Scientist: The target is the TnsA endonuclease N-terminal domain-containing protein from Actinomycetes.

Target sequence: MGDVVWAQFCSPAGRLIERPASELCRERLEEREPVWKPQRYKGRRAIATWWRLADQVRHAGCATLGALDAALSLEFDTEVATFAGWPMRLRWEGGAEGCVPDFFARLKDGRGRVVVCQPGGREAADRASTRGLLEAAGKQAGWQVRMHTGMGDAVVTRNRQRLSRFRHARLADADTARVLHQVFAQPRPLDDGVAVSGLPRLSTTARAHHLIWRRELLIDWASPFVPARSLVWSPQEAC

Starting minibinder: MKKKKTKKELLSRLASLYLDMIYDGDLDDEEIEEFIEELERLENSDDNSDKTKEEIEFLRTELNEKMKFRRRR

The predicted pose of the binder on its target:
Amino acid sequence: MGDVVWAQFCSPAGRLIERPASELCRERLEEREPVWKPQRYKGRRAIATWWRLADQVRHAGCATLGALDAALSLEFDTEVATFAGWPMRLRWEGGAEGCVPDFFARLKDGRGRVVVCQPGGREAADRASTRGLLEAAGKQAGWQVRMHTGMGDAVVTRNRQRLSRFRHARLADADTARVLHQVFAQPRPLDDGVAVSGLPRLSTTARAHHLIWRRELLIDWASPFVPARSLVWSPQEAC
Amino acid sequence: MKKKKTKKELLSRLASLYLDMIYDGDLDDEEIEEFIEELERLENSDDNSDKTKEEIEFLRTELNEKMKFRRRR
Repeated sequence: MGDVVWAQFCSPAGRLIERPASELCRERLEEREPVWKPQRYKGRRAIATWWRLADQVRHAGCATLGALDAALSLEFDTEVATFAGWPMRLRWEGGAEGCVPDFFARLKDGRGRVVVCQPGGREAADRASTRGLLEAAGKQAGWQVRMHTGMGDAVVTRNRQRLSRFRHARLADADTARVLHQVFAQPRPLDDGVAVSGLPRLSTTARAHHLIWRRELLIDWASPFVPARSLVWSPQEAC
Repeated sequence: MKKKKTKKELLSRLASLYLDMIYDGDLDDEEIEEFIEELERLENSDDNSDKTKEEIEFLRTELNEKMKFRRRR
């Protein structure tokens, strides 16, 4: 059948090129400039929120709160190596203008993942057409396709949102991490551990949150995180 | 009017503003202006301990990064 999907994306040189999806399994879409940016004009709110990736060099644009939550989920996902926003425009061969996925992620095992957030208010027919196109693209290119339809448990989501503020690489400090792993060798409240560390309170608190975000220090993500009471501990290593 | 804050009180207020910025999203314009003013007061003080100097440098770095992101909005 003539159900070929084409993808338009930025080449490394920054030019828009178009290729069949079947040729793109190994294409480094996660390293390309976005093919689309929300347009802002008077009387309309087109919020382009930029998610700063943990490497502090790249940003991924987020047009909605759902896209922001999806970016947070990708950044937290230990299977994801990196991702880019608005990576390509997909369409059927010979078809009209198709869709632009919110993100393309490269997994640590080398697979690609396309992520699309469902905007509120879209008609069911448009969603079904977009889903069919995305599923075909994924099958042809060997990508996972994920529809980001909402948030999971409210407490876990709130904890992830709060801790994500501390994801940035500039918060890493090896000397602080070494001290904190010793201080939290046994479970204790975050504030108590920071206090006994002898290090400056504010910066050390921020760096402890960074280690929690990285899962180098552990917490119970299913309970509201409260620094004065919530236990933090270093993982036990197997010999 | 309010009493002039001690350095301890200034750091405590800045810590609160920083945590609000990180946990609950952006500070509003008044809070940003307060953060800038209080941080400048601490930076201009002559007698800061080494720990306090480290906290000031940390807060300055965090504010600068936040202002870069804010401008892109």

Colleague: All structures and effects on binding here are computed predictions, not measurements.

Scientist: The first trial combines p.Tyr18Phe and p.Glu62Gly. Binder Tyr18 rests against target Leu202 and Ala206, while Glu62 forms a salt bridge with target Arg170. How does affinity respond?

Colleague: Predicted affinity falls sharply, so the starting design remains the baseline. No reliable binding pose emerges. Glycine removes the charge and may loosen the binder's third helix, but the lost tyrosine hydroxyl could also matter.

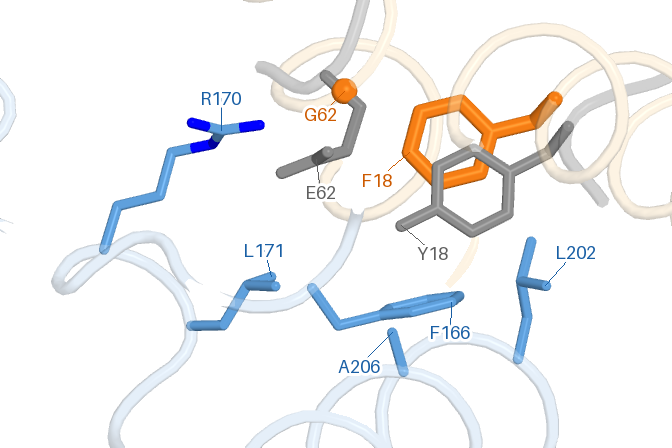
Changes p.Tyr18Phe and p.Glu62Gly overlaid on the earlier pose, with old side chains gray, new ones orange, and target residues, including Arg170, Leu202 and Ala206, blue. In every panel, a dashed line is a polar contact in that particular model; the text follows the consensus of the predictions, so the two can differ.

Scientist: Next come p.Glu55Asn, p.Glu65Lys and p.Arg72Gln, all in the third helix. Glu55 hydrogen-bonds to target Arg201, Leu202 and Ser203, Glu65 pairs with target Arg52 and touches Arg170, and Arg72 meets target His59. Should I worry about binding?

Colleague: Yes, it is predicted to be much worse, with no dependable pose. Removing acids beside an arginine-rich surface may be costly, though no single change can be blamed.

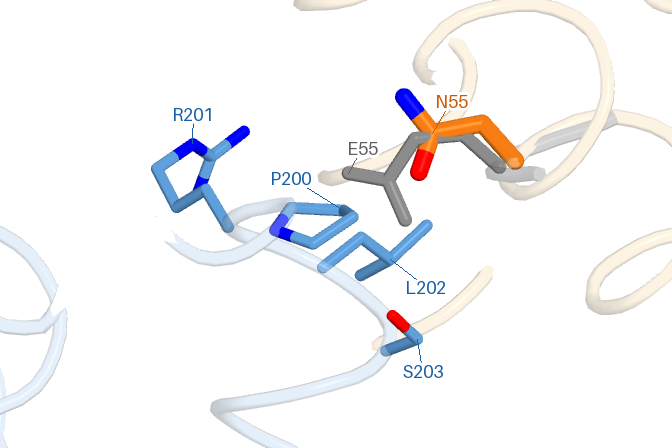
Change p.Glu55Asn overlaid on the earlier pose, beside target Pro200 to Ser203.

Scientist: Binder Glu54, in the same helix, lies against target Pro200. Is complex formation favoured or disfavoured by p.Glu54Ala?

Colleague: Favoured in the prediction, and this becomes the baseline. Alanine only grazes Pro200, so contacts don't explain the gain. It may stabilise the helix.

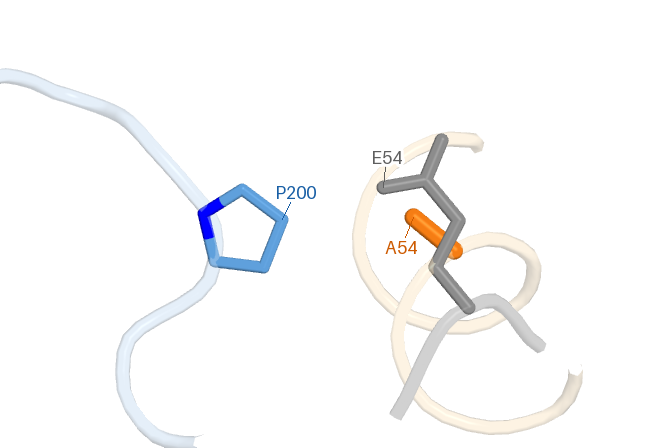
Change p.Glu54Ala beside target Pro200.

Scientist: Evaluate p.Glu55Gln. The binder's glutamate touches target Pro200 and Leu202, and hydrogen-bonds to the backbone from Arg201 to Ser203 and to the Ser203 side chain.

Colleague: Predicted affinity drops steeply, and the binder has no convincing placement. Those backbone groups begin a target helix, where exposed amides welcome a negative charge. Glutamine is similar in size but neutral, suggesting that the carboxylate matters as a helix cap.

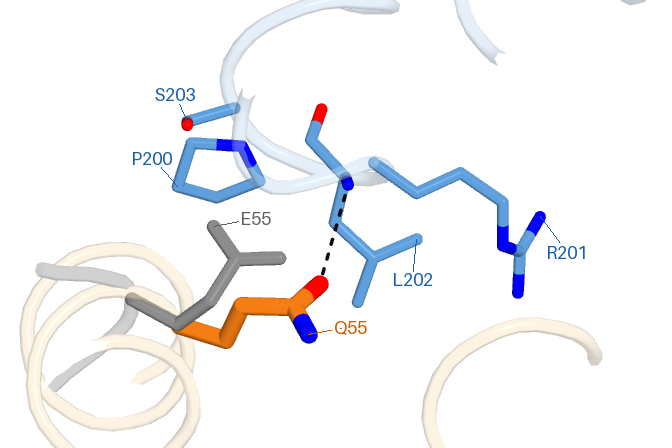
Change p.Glu55Gln beside target Pro200 to Ser203.

Scientist: Binder Ile22, in the first helix, touches target Arg165 and Phe166, and its backbone hydrogen-bonds to Arg165. Binder Glu65 lies against target Arg170. Could p.Ile22Val with p.Glu65Gln hurt?

Colleague: Yes, binding is predicted to worsen. Both new residues keep those contacts, leaving the reason unclear. A smaller hydrophobic surface or the lost charge might contribute.

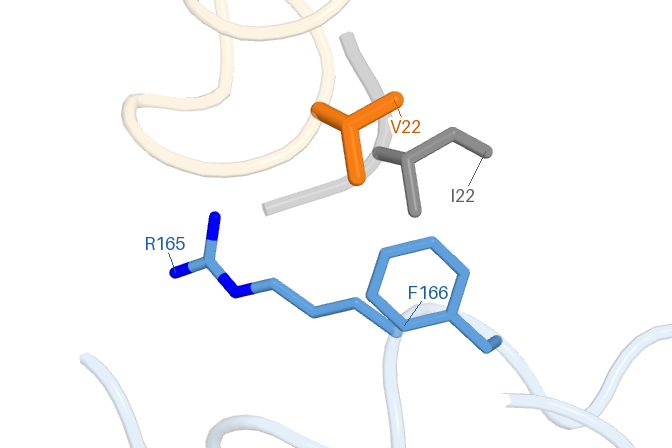
Change p.Ile22Val beside target Arg165 and Phe166.

Scientist: Do p.Tyr18Ala and p.Glu55Asp favour the complex? Tyr18 meets target Leu202 and Ala206, and Glu55 caps the target helix at Arg201 to Ser203.

Colleague: They strongly disfavour it in the model. Ala18 makes no lasting contact, and Asp55 keeps the backbone bonds but loses the Ser203 side chain. Binder Ile22 also stops nestling against target Arg165 and Phe166. New salt bridges, from binder Asp24 and Glu65 to target Arg165 and Arg170 respectively, apparently cannot compensate.

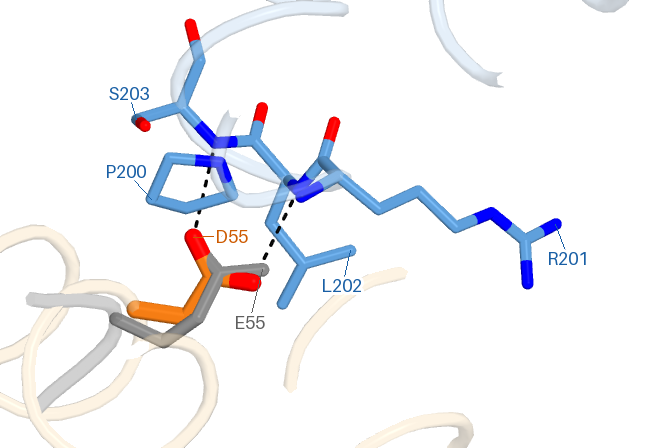
Change p.Glu55Asp beside target Pro200 to Ser203.

Scientist: What do p.Ala15Leu, p.Tyr18Phe and p.Arg73Lys do to affinity? In the first helix, Ala15 touches target Leu202, and Tyr18 touches both Leu202 and Ala206. The binder's terminal Arg73 brushes target Trp50.

Colleague: Computed affinity decreases greatly. Leu15 still meets Leu202, but Phe18 and Lys73 have no stable target contact. The larger leucine might crowd the nearby ring, though this trial cannot separate the changes.

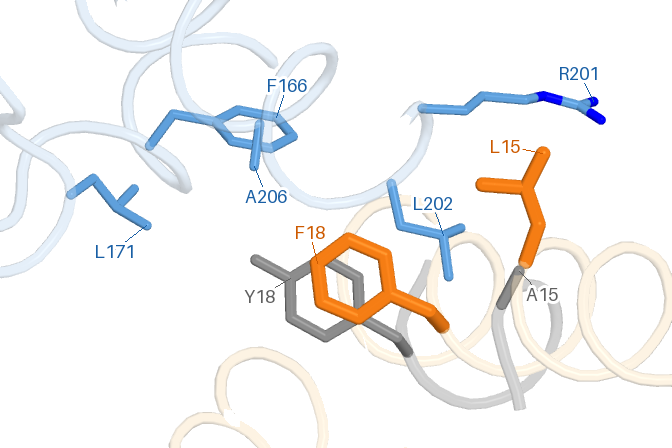
Changes p.Tyr18Phe and p.Ala15Leu near target Phe166, Leu202 and Ala206.

Scientist: With p.Glu55Tyr, a ring replaces the acid bonded to target Arg201 to Ser203. Is that cause for concern?

Colleague: Yes, much weaker binding is expected, and no trustworthy pose appears. A bulky, neutral ring probably cannot reproduce the carboxylate's hydrogen bonds.

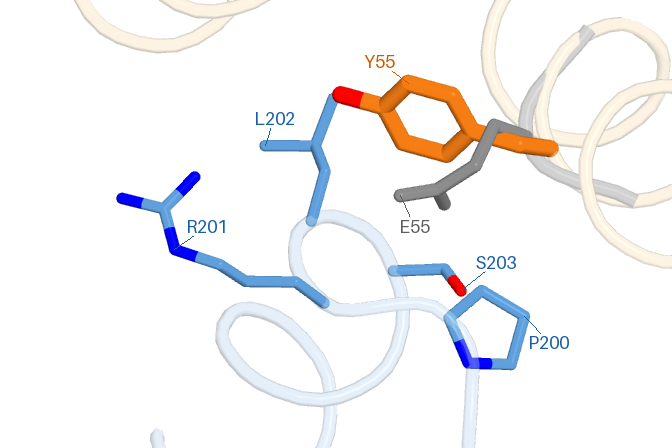
Change p.Glu55Tyr overlaid on the earlier pose, beside target Pro200 to Ser203.

Scientist: Binder Leu59 sits against target Leu202, and binder Glu65 against target Arg170. Is association favoured by p.Leu59Phe with p.Glu65Gln?

Colleague: It is predicted to be heavily disfavoured. Both residues keep their partners, but the binder shifts. Phenylalanine may fit poorly beside Leu202, although the glutamine could share responsibility.

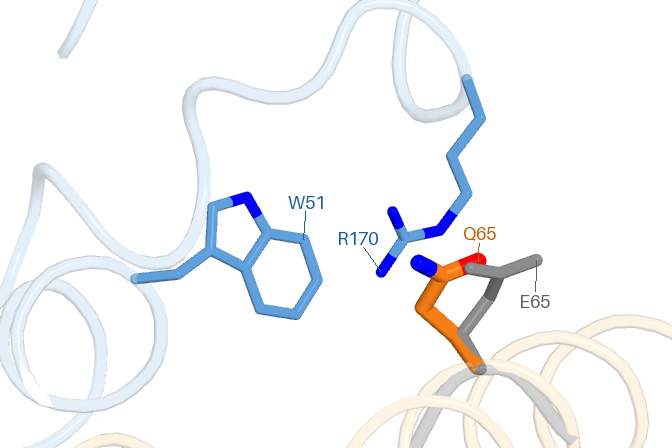
Change p.Glu65Gln near target Trp51 and Arg170, with the old binder overlaid on the new pose.

Scientist: Assess p.Lys7Ile with p.Arg73Gln. Lys7, in the first helix, has no regular target contact, and Arg73 only skims target Trp50.

Colleague: Predicted affinity increases, and both changes join the baseline. The binder repositions, with Gln73 settling against Trp50 and Ile7 still lacking a steady partner. The closer contact may help, but so might an indirect effect of isoleucine.

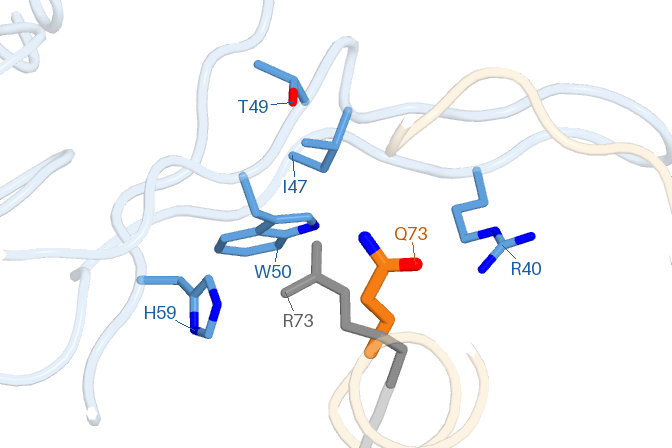
Change p.Arg73Gln near target Thr49, Trp50 and His59.

Scientist: Should I be uneasy about p.Glu55Arg? In this baseline, Glu55 still caps the target helix at Arg201 to Ser203.

Colleague: Yes, modelled binding is far worse, without a credible pose. Arginine is positive and donates hydrogen bonds, whereas this site appears to need a negative acceptor.

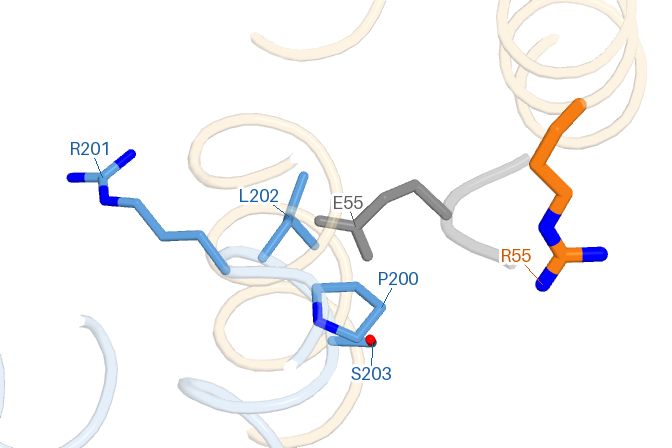
Change p.Glu55Arg overlaid on the earlier pose, beside target Pro200 to Ser203.

Scientist: Binder Glu62 lies along target Arg170 and forms a salt bridge with it. Does p.Glu62Asp favour or disfavour the complex?

Colleague: It strongly disfavours it in the prediction, and the binder cannot be placed reliably. Aspartate keeps the charge but is a carbon shorter, so reach probably matters. Its lower helix propensity may add to the cost.

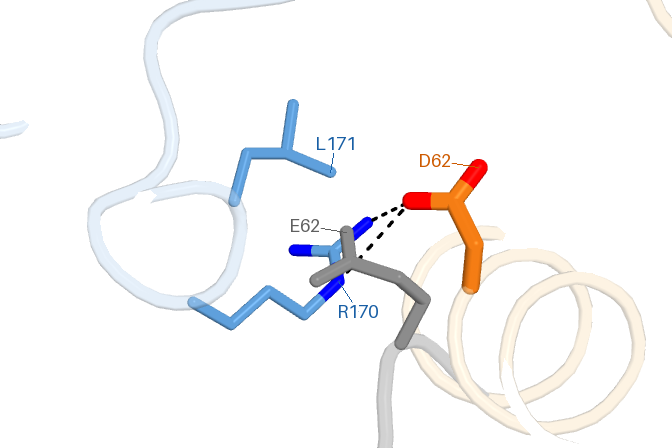
Change p.Glu62Asp beside target Arg170 and Leu171.

Scientist: Binder Tyr18 now rests on target Ala206. What is the effect of p.Tyr18Pro?

Colleague: A large loss of predicted affinity. The pose moves, with Pro18 touching target Leu202 and binder Phe69 meeting target Arg52. Proline removes the aromatic ring and probably distorts the first helix.

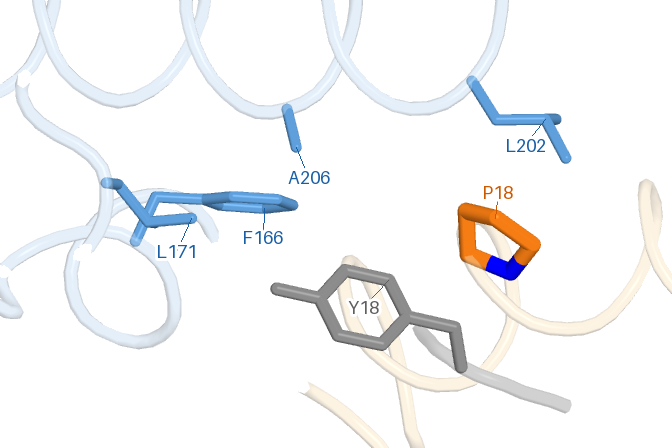
Change p.Tyr18Pro near target Phe166, Leu171, Leu202 and Ala206.

Scientist: Might p.Leu19Asn, p.Glu55Asp and p.Phe58Val harm binding? Leu19 touches target Phe166, Glu55 supplies the helix cap, and Phe58 sits among target Leu171, Leu202, Ser203, Ala206 and Arg207.

Colleague: Yes, it is expected to suffer badly, and no clear pose remains. Polar asparagine and small valine probably leave hydrophobic surface poorly covered while aspartate shortens the cap, but their separate costs are unknown.

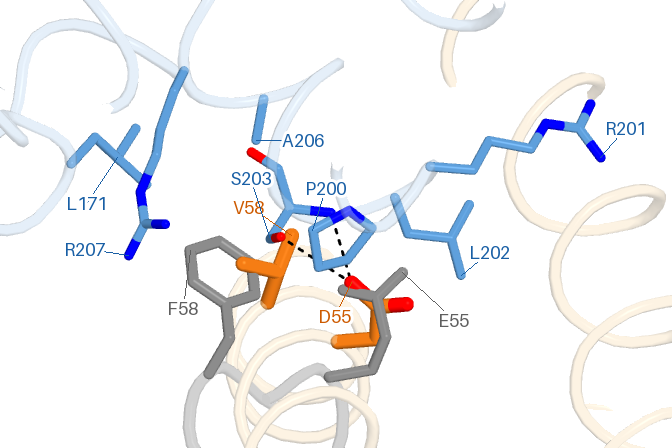
Changes p.Glu55Asp and p.Phe58Val near target Leu171, Leu202, Ser203 and Ala206.

Scientist: Gly25, in a binder loop, lightly brushes target Arg45, Ile47 and Ala48, while binder Ala54 grazes target Pro200. Is complex formation favoured by p.Gly25Ser with p.Ala54Ile?

Colleague: Disfavoured, according to the model. Ile54 sits against Pro200 and binder Asp24 gains a salt bridge to target Arg167, but Ser25 has no persistent contact. Perhaps the loop needs glycine's flexibility, or the helix prefers alanine.

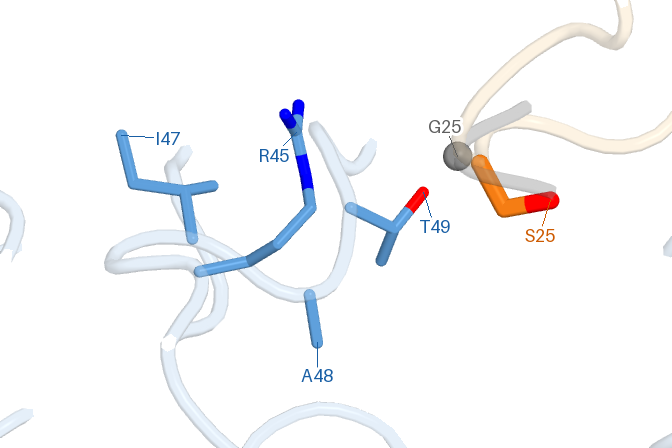
Change p.Gly25Ser near target Arg45, Ile47, Ala48 and Thr49.

Scientist: Evaluate p.Lys51Asp. This third-helix lysine hydrogen-bonds to the backbone of target Gly198 and leans on Pro200.

Colleague: Predicted affinity decreases. Asp51 still touches Pro200, but the hydrogen bond disappears and the binder moves. The likely reason is that aspartate cannot donate to a backbone carbonyl as lysine can.

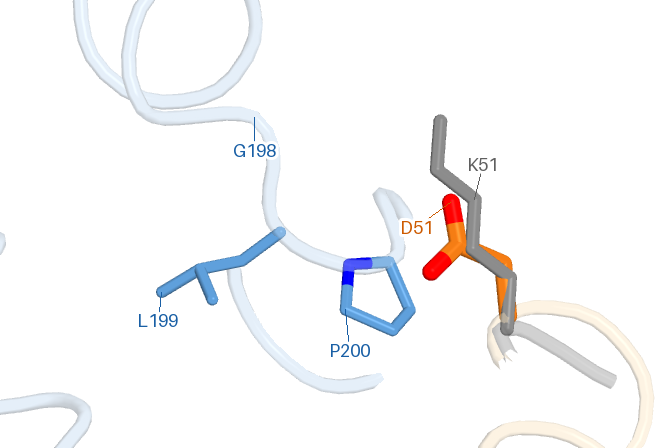
Change p.Lys51Asp beside target Gly198, Leu199 and Pro200.

Scientist: Should p.Ile22Met, p.Tyr23Asp and p.Glu65Ala worry me? Ile22 now has no steady partner, the neighbouring loop residue Tyr23 lies against target Arg165, and binder Glu65 touches target Arg170.

Colleague: No, they are predicted to enhance binding, and all enter the baseline. Met22 rests against Arg165, Asp23 forms a salt bridge with it, and Ala65 still touches Arg170. Engaging both the arginine's carbon chain and its charge may explain the gain, though no change is isolated.

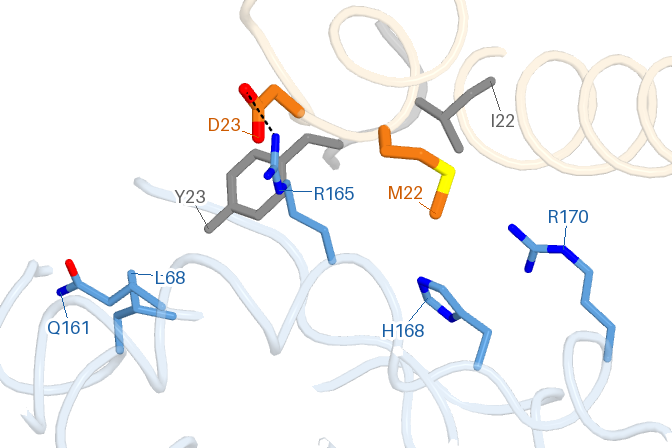
Changes p.Tyr23Asp and p.Ile22Met near target Gln161, Arg165 and His168.

Scientist: Is the complex favoured or disfavoured by p.Asp24Asn with p.Glu55Asp? Asp24 currently has no stable target contact, and Glu55 keeps its bonds to target Arg201 to Ser203.

Colleague: The prediction is that it is disfavoured, so the baseline stands. Asn24 only skims target Ala48, Thr49 and Leu68, and binder Ala54 now rests on target Pro200. Asp55 bonds to Leu202 and Ser203 but loses the Arg201 backbone, suggesting that the shorter acid caps the helix less completely. The asparagine may also contribute.

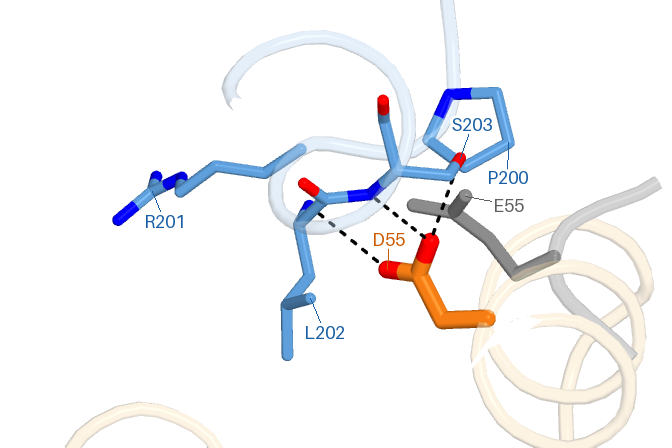
Change p.Glu55Asp beside target Pro200 to Ser203.

Scientist: Which design comes out best overall?

Colleague: The one carrying p.Lys7Ile, p.Ile22Met, p.Tyr23Asp, p.Glu54Ala, p.Glu65Ala and p.Arg73Gln. Its predicted binding is far better than the starting design's, and its interface is modelled with confidence.

Final sequence: MKKKKTIKELLSRLASLYLDMMDDGDLDDEEIEEFIEELERLENSDDNSDKTKAEIEFLRTELNAKMKFRRRQ

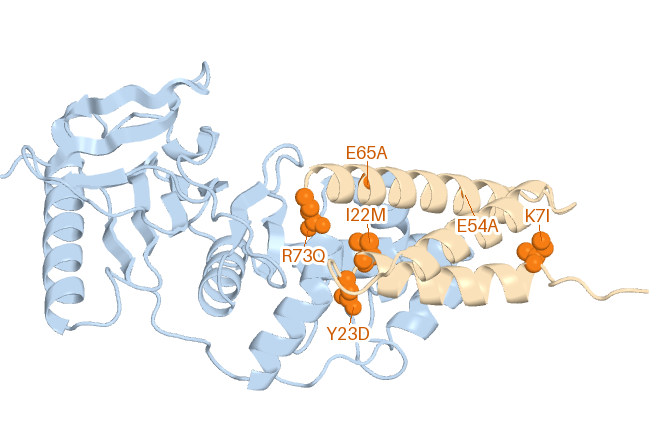
The whole final complex, with the target pale blue, the binder pale orange, and side chains that differ from the start as orange spheres.

Scientist: So what does this target want from a binder?

Colleague: The predictions most clearly favour glutamate at binder positions 55 and 62, the former capping the target helix at Arg201 to Ser203 and the latter reaching target Arg170. They also favour binder Lys51 as a donor to the backbone of target Gly198.

Alongside these, the best model covers the target patch around Leu202 and Ala206 with binder Ala15, Tyr18, Phe58 and Leu59, and meets target Phe166 with binder Leu19. Binder Met22 and Asp23 offer target Arg165 a flexible hydrophobic side chain and an acid. Support for these comes mostly from combined changes, as it does for binder Ile7, Ala65 and Gln73, whereas alanine at 54 helps on its own.

The predictions argue against neutral or positive residues at 55, shortening either key glutamate, an acid at 51 and proline at 18. More tentatively, they discourage extra bulk at 15 and 59 and smaller side chains at 18 and 58.